Shaping a nanobody against a Nitrospirota adhesin E-like protein

The target is a Nitrospirota protein containing a surface-adhesin protein E-like domain, and the sequence used may be just one domain of it.

Target sequence: MLGNKPGLCLLVASLGMLHGVAWAEWMAIDAQFQSHPLQTAYIDPGTIRREGNLVVLSAVIDWKTMQGGRTPTRFYSTKMTKQFDCVEKRVRTLAATDYDHHMGTGEVIGGGVPASEGHWVTIAPGTLNQGLWETACRKG

Starting nanobody: QVQLQESGGGLVQPGGSLRLSCAASGDTFSILIMGWYRQSPGKQRELVATIFSNGNTIHVYSVKGRFTISRENAKNAWYLQMNSLKPEDTGVYYCHAIQRDGNESWGQGTQVTVSS

A model of the two together, with the target as the first chain:
């Protein structure tokens, strides 16, 4: 029963870790910042990257009702990359992609945000962006 | 970013009608959800009606059958047709936009007063 082949066991463990790293760990933002009853916003804390005052992260908006047209244009979630300025309290969206299933899963339906839409906007109180900013910029 | 401006508010007698307009400018193609909210003095802002990018609408029970939210894509405009107005409909009405990326915008509000 015993092979001296720890490499096989390591390969299985490595594959398991790669699969775990590939899955997002969505955390809902604070309920006070969920600004519309038909959507829920989540952040993936494992994607938070900091450089000086700027923070980049992945988020998903999960839509409680169908968005878009009929199949195949139907989508239920939008996954996005956002960048925050933690000093000026501003945000911009670097990419957004619609998915035909909840929580950023399934087929890509369409239209990411063009890079030219990366304009900075001020974060208003009580909005989803404030909830994301609180997670991105506060040490807690 | 999206900028919103409401218009069409005013004073009207009970049973009357008003049509509110919400004009949007900026990145309007990204707007996914548009809503009308109202706020009476001393109360929290409450949802009145919502229209989605696919045209589906939801109206709260107290206005169903009397108010209709609609959209005119060619003008980047949204409307709230308010019929059979009652004194309890008095308040400041705001339009609210949610973009696909979660960015939000509010208008400044327009006053609606229903009084004999």
């Amino acid at each position: 029963m015993l092979g001296n082949k720890p490499g096989l066991c390591l390969l299985v463990a490595s594959l398991g870790m790669l699969h775990g790293v590939a899955w997002a760990e969505w955390m809902a933002i604070d309920a006070q910042f969920q600004s519309h009853p038909l959507q829920t916003a989540y952040i993936d804390p494992g994607t938070i990257r900091r450089e000086g005052n700027l923070v980049v992260l992945s988020a998903v908006i999960d839509w409680k009702t169908m968005q878009g047209g009929r199949t195949p244009t139907r989508f239920y979630s939008t996954k996005m990359t956002k960048q925050f300025d933690c000093v000026e309290k501003r945000v911009r969206t670097l990419a957004a992609t619609d998915y035909d299933h909840h929580m950023g899963t399934g087929e890509v339906i369409g239209g990411g945000v063009p890079a030219s839409e990366g304009h900075w906007v001020t974060i208003a109180p009580g909005t989803l962006n404030q909830g994301l900013w609180e997670t991105a910029c506060r040490k807690g | 970013q999206v900028q919103l401006q409401e218009s069409g508010g005013g004073l009207v007698q009970p049973g009357g009608s008003l049509r509110l307009s919400c004009a949007a400018s900026g990145d309007t193609f990204s707007i996914l959800i548009m809503g009308w909210y109202r706020q009476s003095p001393g109360k929290q802002r409450e949802l009145v009606a919502t229209i989605f990018s696919n045209g589906n609408t939801i109206h709260v029970y107290s206005v169903k059958g009397r108010f209709t939210i609609s959209r005119e894509n060619a003008k980047n405009a949204w409307y709230l047709q308010m019929n059979s107005l009652k004194p309890e409909d008095t308040g400041v009405y705001y339009c609210h936009a949610i973009q696909r990326d979660g960015n939000e915008s509010w208008g400044q509000g327009t006053q609606v007063t229903v009084s004999s």

The site on the target combines strand residues, including Trp63, Lys82 and Asp98, with loops around His36 and Gly68 and the helical residues Leu128 and Asn129. Both chains are numbered sequentially, without an antibody numbering scheme.

All structures and outcomes are computed rather than measured, with each effect judged by comparing predicted interfaces. Each mutant is made from and compared with the template, the best design so far, which is initially the starting nanobody.

1. What happens on changing the binder's arginine 100 to glutamine, in CDR3? Predicted binding is reduced. Arg100 forms a salt bridge with target Asp98, whereas neutral glutamine only grazes target Thr78. Losing the charge pair is the likely cause, though CDR1 also loses some packing.

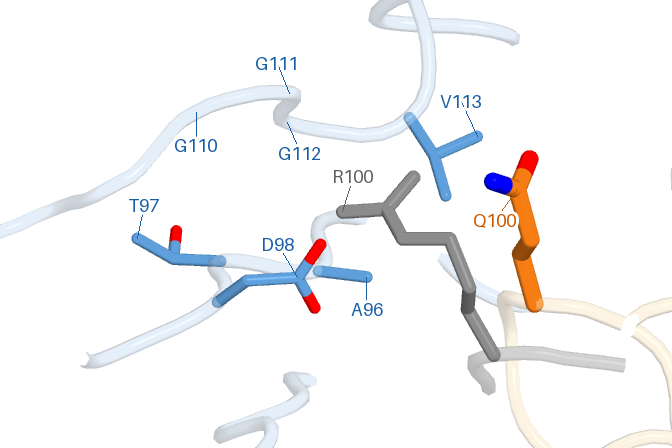
Arginine 100 (gray) to glutamine (orange), with target residues including Ala96 and Asp98 in blue. These views use one predicted model apiece and draw its polar contacts as dashes; the discussion ignores those that don't recur across predictions.

2. What about asparagine 103 to tyrosine, in the same loop? This greatly reduces predicted binding. Asn103 hydrogen-bonds to target Lys82 and Asn129. A bulky ring may not fit this polar spot, but the mutant is modelled too uncertainly to tell.

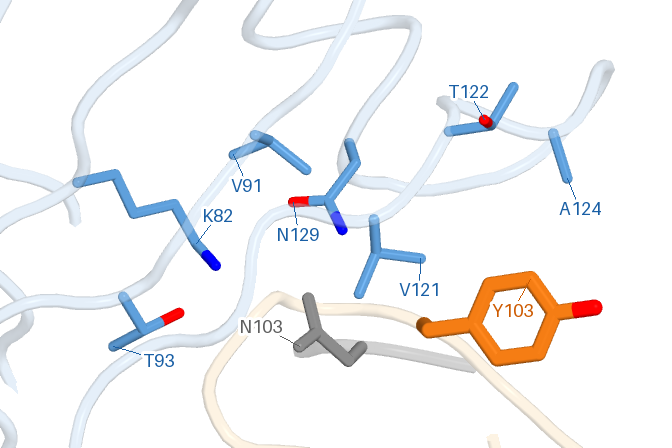
Asparagine 103 to tyrosine, with target Lys82, Val91 and Asn129.

3. How does leucine 32 to glutamine fare alongside arginine 100 to threonine? Predicted binding is reduced. In CDR1, Gln32 keeps leucine's packing against target Phe75 but loses target Trp63. Thr100 gives up the salt bridge and only brushes target Thr78 and Ala96. This echoes the first mutant, although either mutation could contribute.

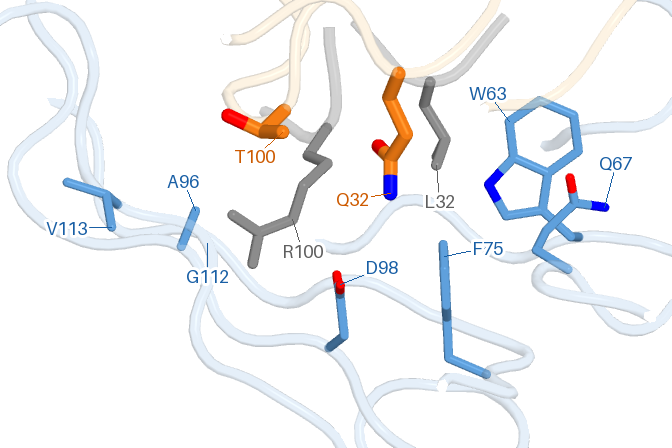
Leucine 32 to glutamine and arginine 100 to threonine, with target Trp63, Phe75 and Asp98.

4. What comes of serine 53 to asparagine with glutamate 104 to threonine? The pair reduces predicted binding. Ser53 in CDR2 hardly meets the target, while Glu104 in CDR3 lies against target Thr127 and hydrogen-bonds to target Ser35 and the Leu128 backbone. Glutamate has more to lose, but no reliable structure of the mutant confirms the cause.

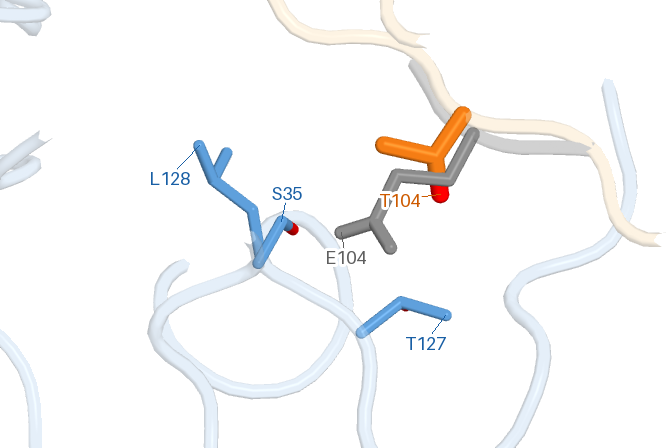
Glutamate 104 to threonine, with target Ser35, Thr127 and Leu128.

5. Does isoleucine 33 to valine, in CDR1, make a difference? Predicted binding is greatly improved, and this mutant becomes the template. Ile33 contacts target His36 and Trp63. Valine, one carbon smaller, keeps only the tryptophan contact, and binder Phe52 now reaches that ring too. The trimming may let neighbouring side chains settle around it.

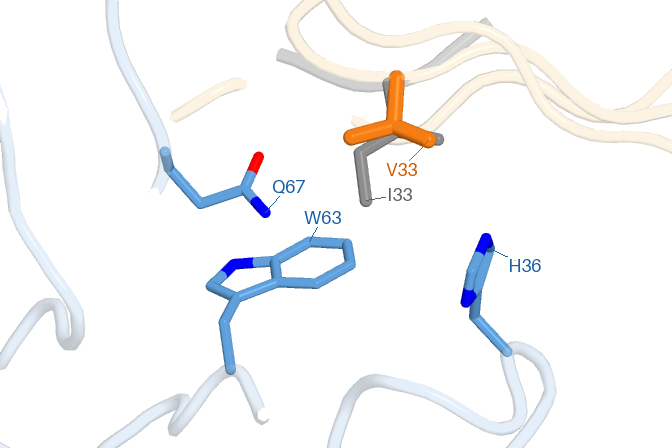
Isoleucine 33 to valine, with target His36, Trp63 and Gln67.

6. And valine 33 to proline? Predicted binding is reduced, so valine stays. Proline still meets target Trp63, and binder Phe52 and Ile98 gain packing, but binder Asn54 loses its hydrogen bond to the target's Gly68 backbone. These mixed changes explain little; proline's constrained backbone may be responsible.

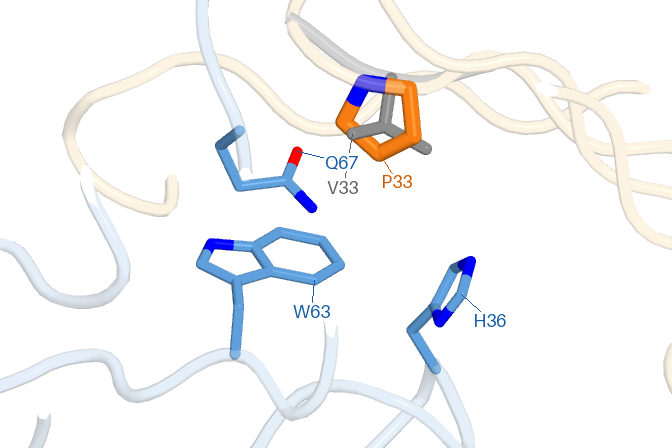
Valine 33 to proline, with target His36, Trp63 and Gln67.

7. What does isoleucine 98 to leucine do in CDR3? It leaves predicted binding essentially unchanged and is not kept. Both side chains rest against target His36 and Trp63, and leucine also reaches target Gln39. Either hydrophobic shape seems to serve.

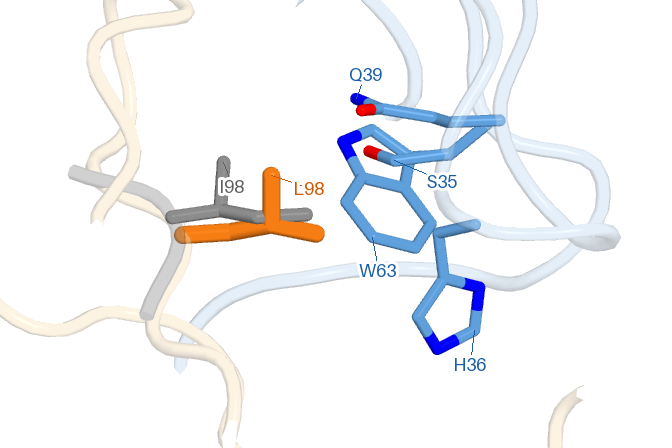
Isoleucine 98 to leucine, with target His36, Gln39 and Trp63.

8. How does the binder respond to glutamate 104 to phenylalanine? Predicted binding is sharply reduced. The mutant cannot be placed with confidence, but a phenyl ring cannot reproduce glutamate's hydrogen bonds to target Ser35 and the Leu128 backbone, which plausibly accounts for the loss.

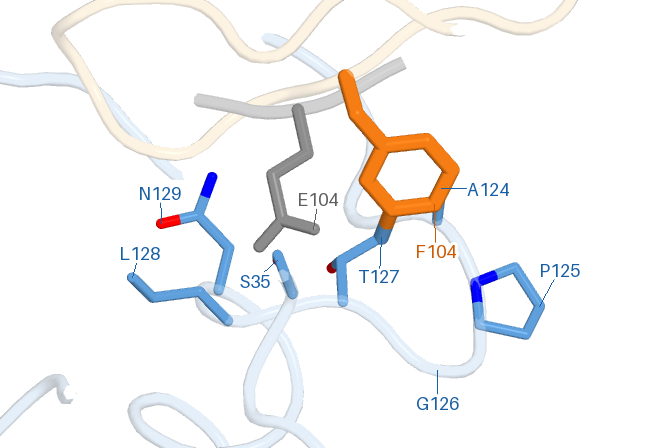
Glutamate 104 to phenylalanine, with target Ser35, Thr127 and Leu128.

9. What if CDR2 takes both phenylalanine 52 to histidine and isoleucine 58 to tyrosine? Predicted binding is about unchanged, and the template stands. His52 preserves the packing against target Trp63 and hydrogen-bonds to target Gln67, which phenylalanine simply leans on. Tyr58 turns a glancing contact with target Leu38 into packing. The new contacts bring no evident net gain.

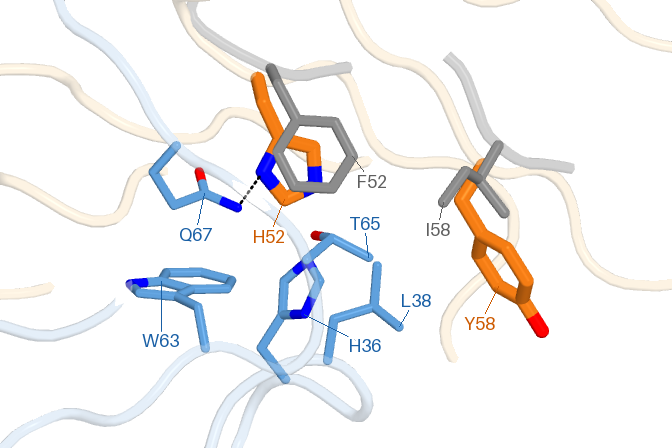
Phenylalanine 52 to histidine and isoleucine 58 to tyrosine, with target Leu38, Trp63 and Gln67.

10. What follows from threonine 50 to isoleucine, also in CDR2? Predicted binding is greatly reduced. Thr50 both touches and hydrogen-bonds to target His36. Isoleucine contacts target His36 and Pro37 but has no hydroxyl for that bond. Binder Tyr37 also loses its bond to the target's Ser35 backbone, and binder Phe52 trades target Trp63 and Gln67 for Leu38. A small polar residue appears to suit this spot.

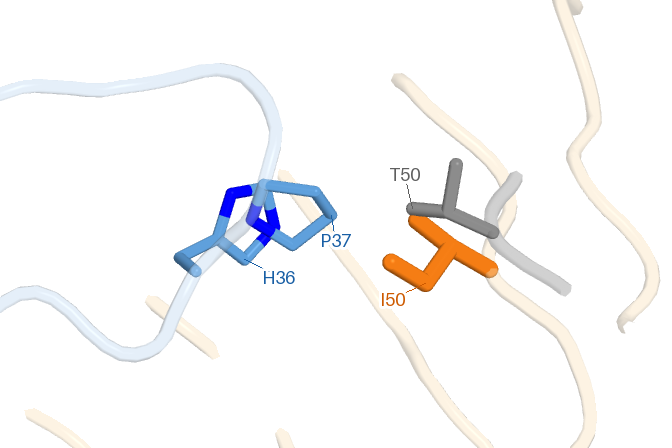
Threonine 50 to isoleucine, with target His36 and Pro37.

11. What does leucine 32 to glutamine do alone? Predicted binding is effectively unchanged, and leucine stays. Glutamine keeps the contact with target Phe75 and exchanges packing against target Trp63 for a hydrogen bond to target Gln67. This suggests that replacing Arg100 caused the third mutant's loss, although the template has since changed.

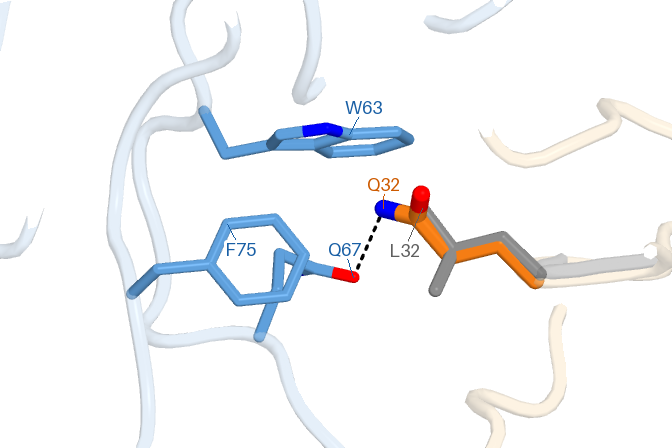
Leucine 32 to glutamine, with target Trp63, Gln67 and Phe75.

12. How about leucine 32 to glycine with isoleucine 98 to leucine? Together they leave predicted binding roughly unchanged, and neither is kept. Gly32 loses target Trp63 and Phe75, Leu98 retains target Trp63 but not His36, and binder Glu104 loses its bond to target Ser35. The contacts do not explain why this costs so little.

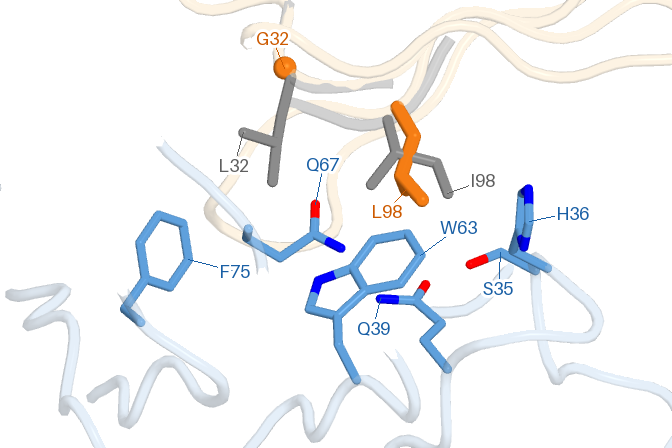
Leucine 32 to glycine and isoleucine 98 to leucine, with target His36, Trp63 and Phe75.

13. What is the effect of aspartate 101 to serine with glutamate 104 to leucine? Predicted binding is strongly reduced. Ser101 keeps a backbone hydrogen bond to target Lys82 but loses aspartate's bond and packing with target Thr93. Leu104 lies against target Ser35 and Thr127 without glutamate's hydrogen bonds. Binder Tyr37 and Asn54 lose bonds too. Packing seems a poor substitute for this polar network, though the two mutations' shares are unknown.

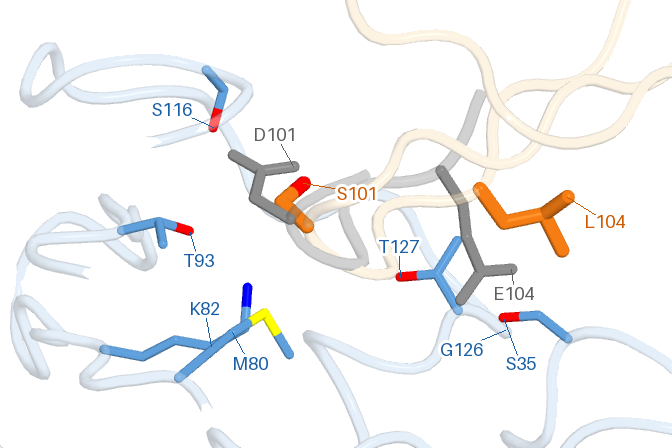
Aspartate 101 to serine and glutamate 104 to leucine, with target Ser35, Lys82, Thr93 and Thr127.

14. Where does leucine 32 to phenylalanine lead when joined by asparagine 56 to arginine? Predicted binding is improved, and both enter the template. Phe32 keeps target Trp63 and Phe75 and adds Gln67. In CDR2, Asn56 has no lasting contact, whereas the longer arginine hydrogen-bonds to target Thr65 and the Met66 backbone. A fuller hold on this loop, from either mutation or both, may outweigh binder Asn103 losing its bond to target Lys82.

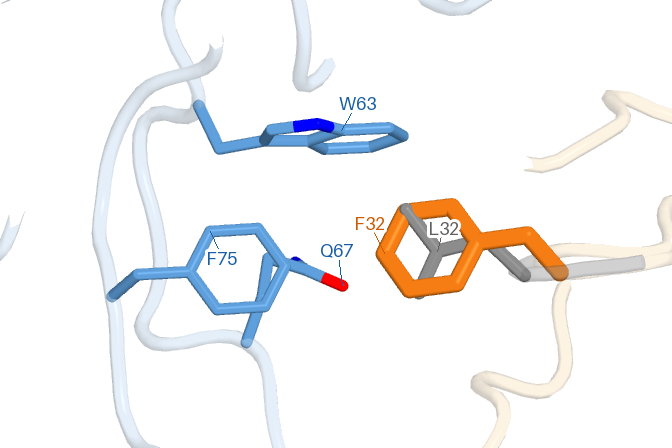
Leucine 32 to phenylalanine, with target Trp63, Gln67 and Phe75.

15. What results from valine 33 to glutamate with phenylalanine 52 to isoleucine? Predicted binding is greatly reduced. In the template both residues lie against target Trp63, and Phe52 also meets target His36 and Gln67. Burying a charge or removing a ring could each disturb this cluster, but the mutant's modelled arrangement is too doubtful to say.

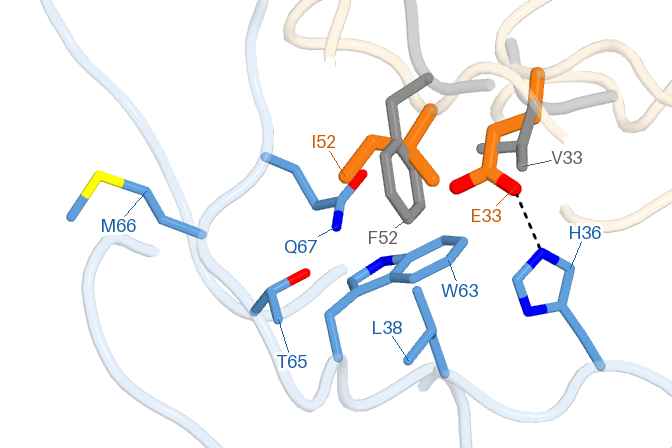
Valine 33 to glutamate and phenylalanine 52 to isoleucine, with target His36, Trp63 and Gln67.

16. How do asparagine 54 to aspartate and glycine 102 to tyrosine fare together? They improve predicted binding and join the template. Gly102 in CDR3 only skims target Met80, whereas tyrosine nestles against target Ile61, Trp63, Thr78 and Met80, hydrogen-bonding to the tryptophan and threonine. In CDR2, Asp54 exchanges the bond and packing at target Gly68 for contact with Gly69. Filling a largely hydrophobic space is the likelier explanation, but neither mutation is tested alone.

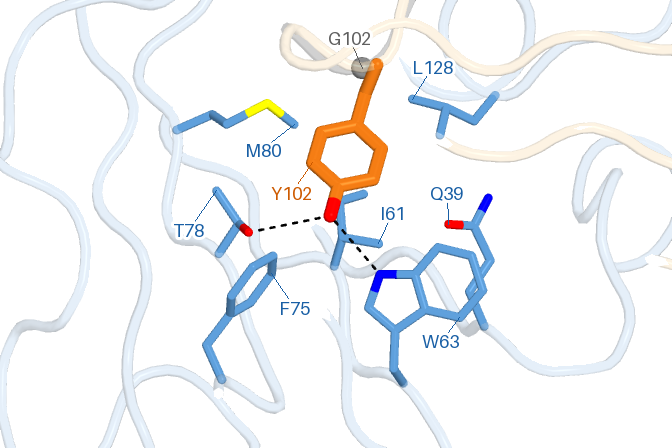
Glycine 102 to tyrosine, with target Ile61, Trp63, Thr78 and Met80.

17. What about phenylalanine 52 to arginine with glutamate 104 to aspartate? Predicted binding is sharply reduced. Arg52 hydrogen-bonds to target Gln67 and the Met66 backbone but abandons target Trp63 and Thr65, while binder Arg56 loses its bonds to that loop. The shorter Asp104 still bonds to the target's Leu128 backbone but misses Ser35. The twelfth mutant tolerates losing that serine bond, so disruption around binder position 52 may matter more.

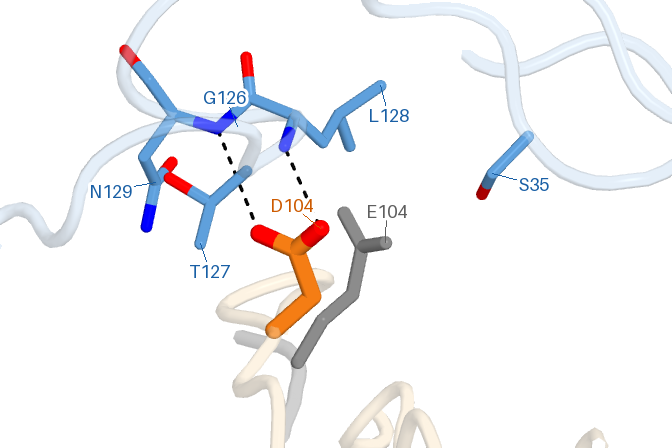
Glutamate 104 to aspartate, with target Ser35, Thr127 and Leu128.

The best design overall is the sixteenth mutant. It carries leucine 32 to phenylalanine, isoleucine 33 to valine, asparagine 54 to aspartate, asparagine 56 to arginine and glycine 102 to tyrosine. Its predicted binding is greatly improved over the start, and its interface is modelled with confidence.

Final nanobody: QVQLQESGGGLVQPGGSLRLSCAASGDTFSIFVMGWYRQSPGKQRELVATIFSDGRTIHVYSVKGRFTISRENAKNAWYLQMNSLKPEDTGVYYCHAIQRDYNESWGQGTQVTVSS

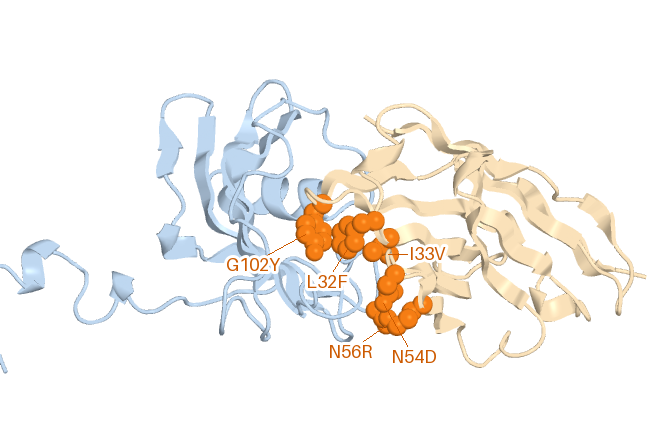
The final complex, with the target pale blue, the binder pale orange and side chains that differ from the start as orange spheres.

What does this target want from a binder? The predictions favor hydrophobic packing around target Trp63, supplied by a compact valine at binder position 33, an aromatic ring at 52 and isoleucine or leucine at 98. They also favor binder Tyr102 against the target's strands and binder Arg56 reaching the target's Thr65 loop, although each arrives with a partner mutation. Binder position 32 is comparatively permissive.

Around this cluster, the predictions favor keeping the polar pairings: binder Thr50 with target His36, binder Asn103 with target Asn129, and binder Glu104 with target Ser35 and the Leu128 backbone. Binder Arg100 is also preferred, though its starting salt bridge is not among the final contacts. They argue against hydrophobic or aromatic replacements at binder positions 50, 103 and 104, against proline at 33 and, on the evidence of double mutants only, against charged side chains at 33 or 52 beside the target's tryptophan.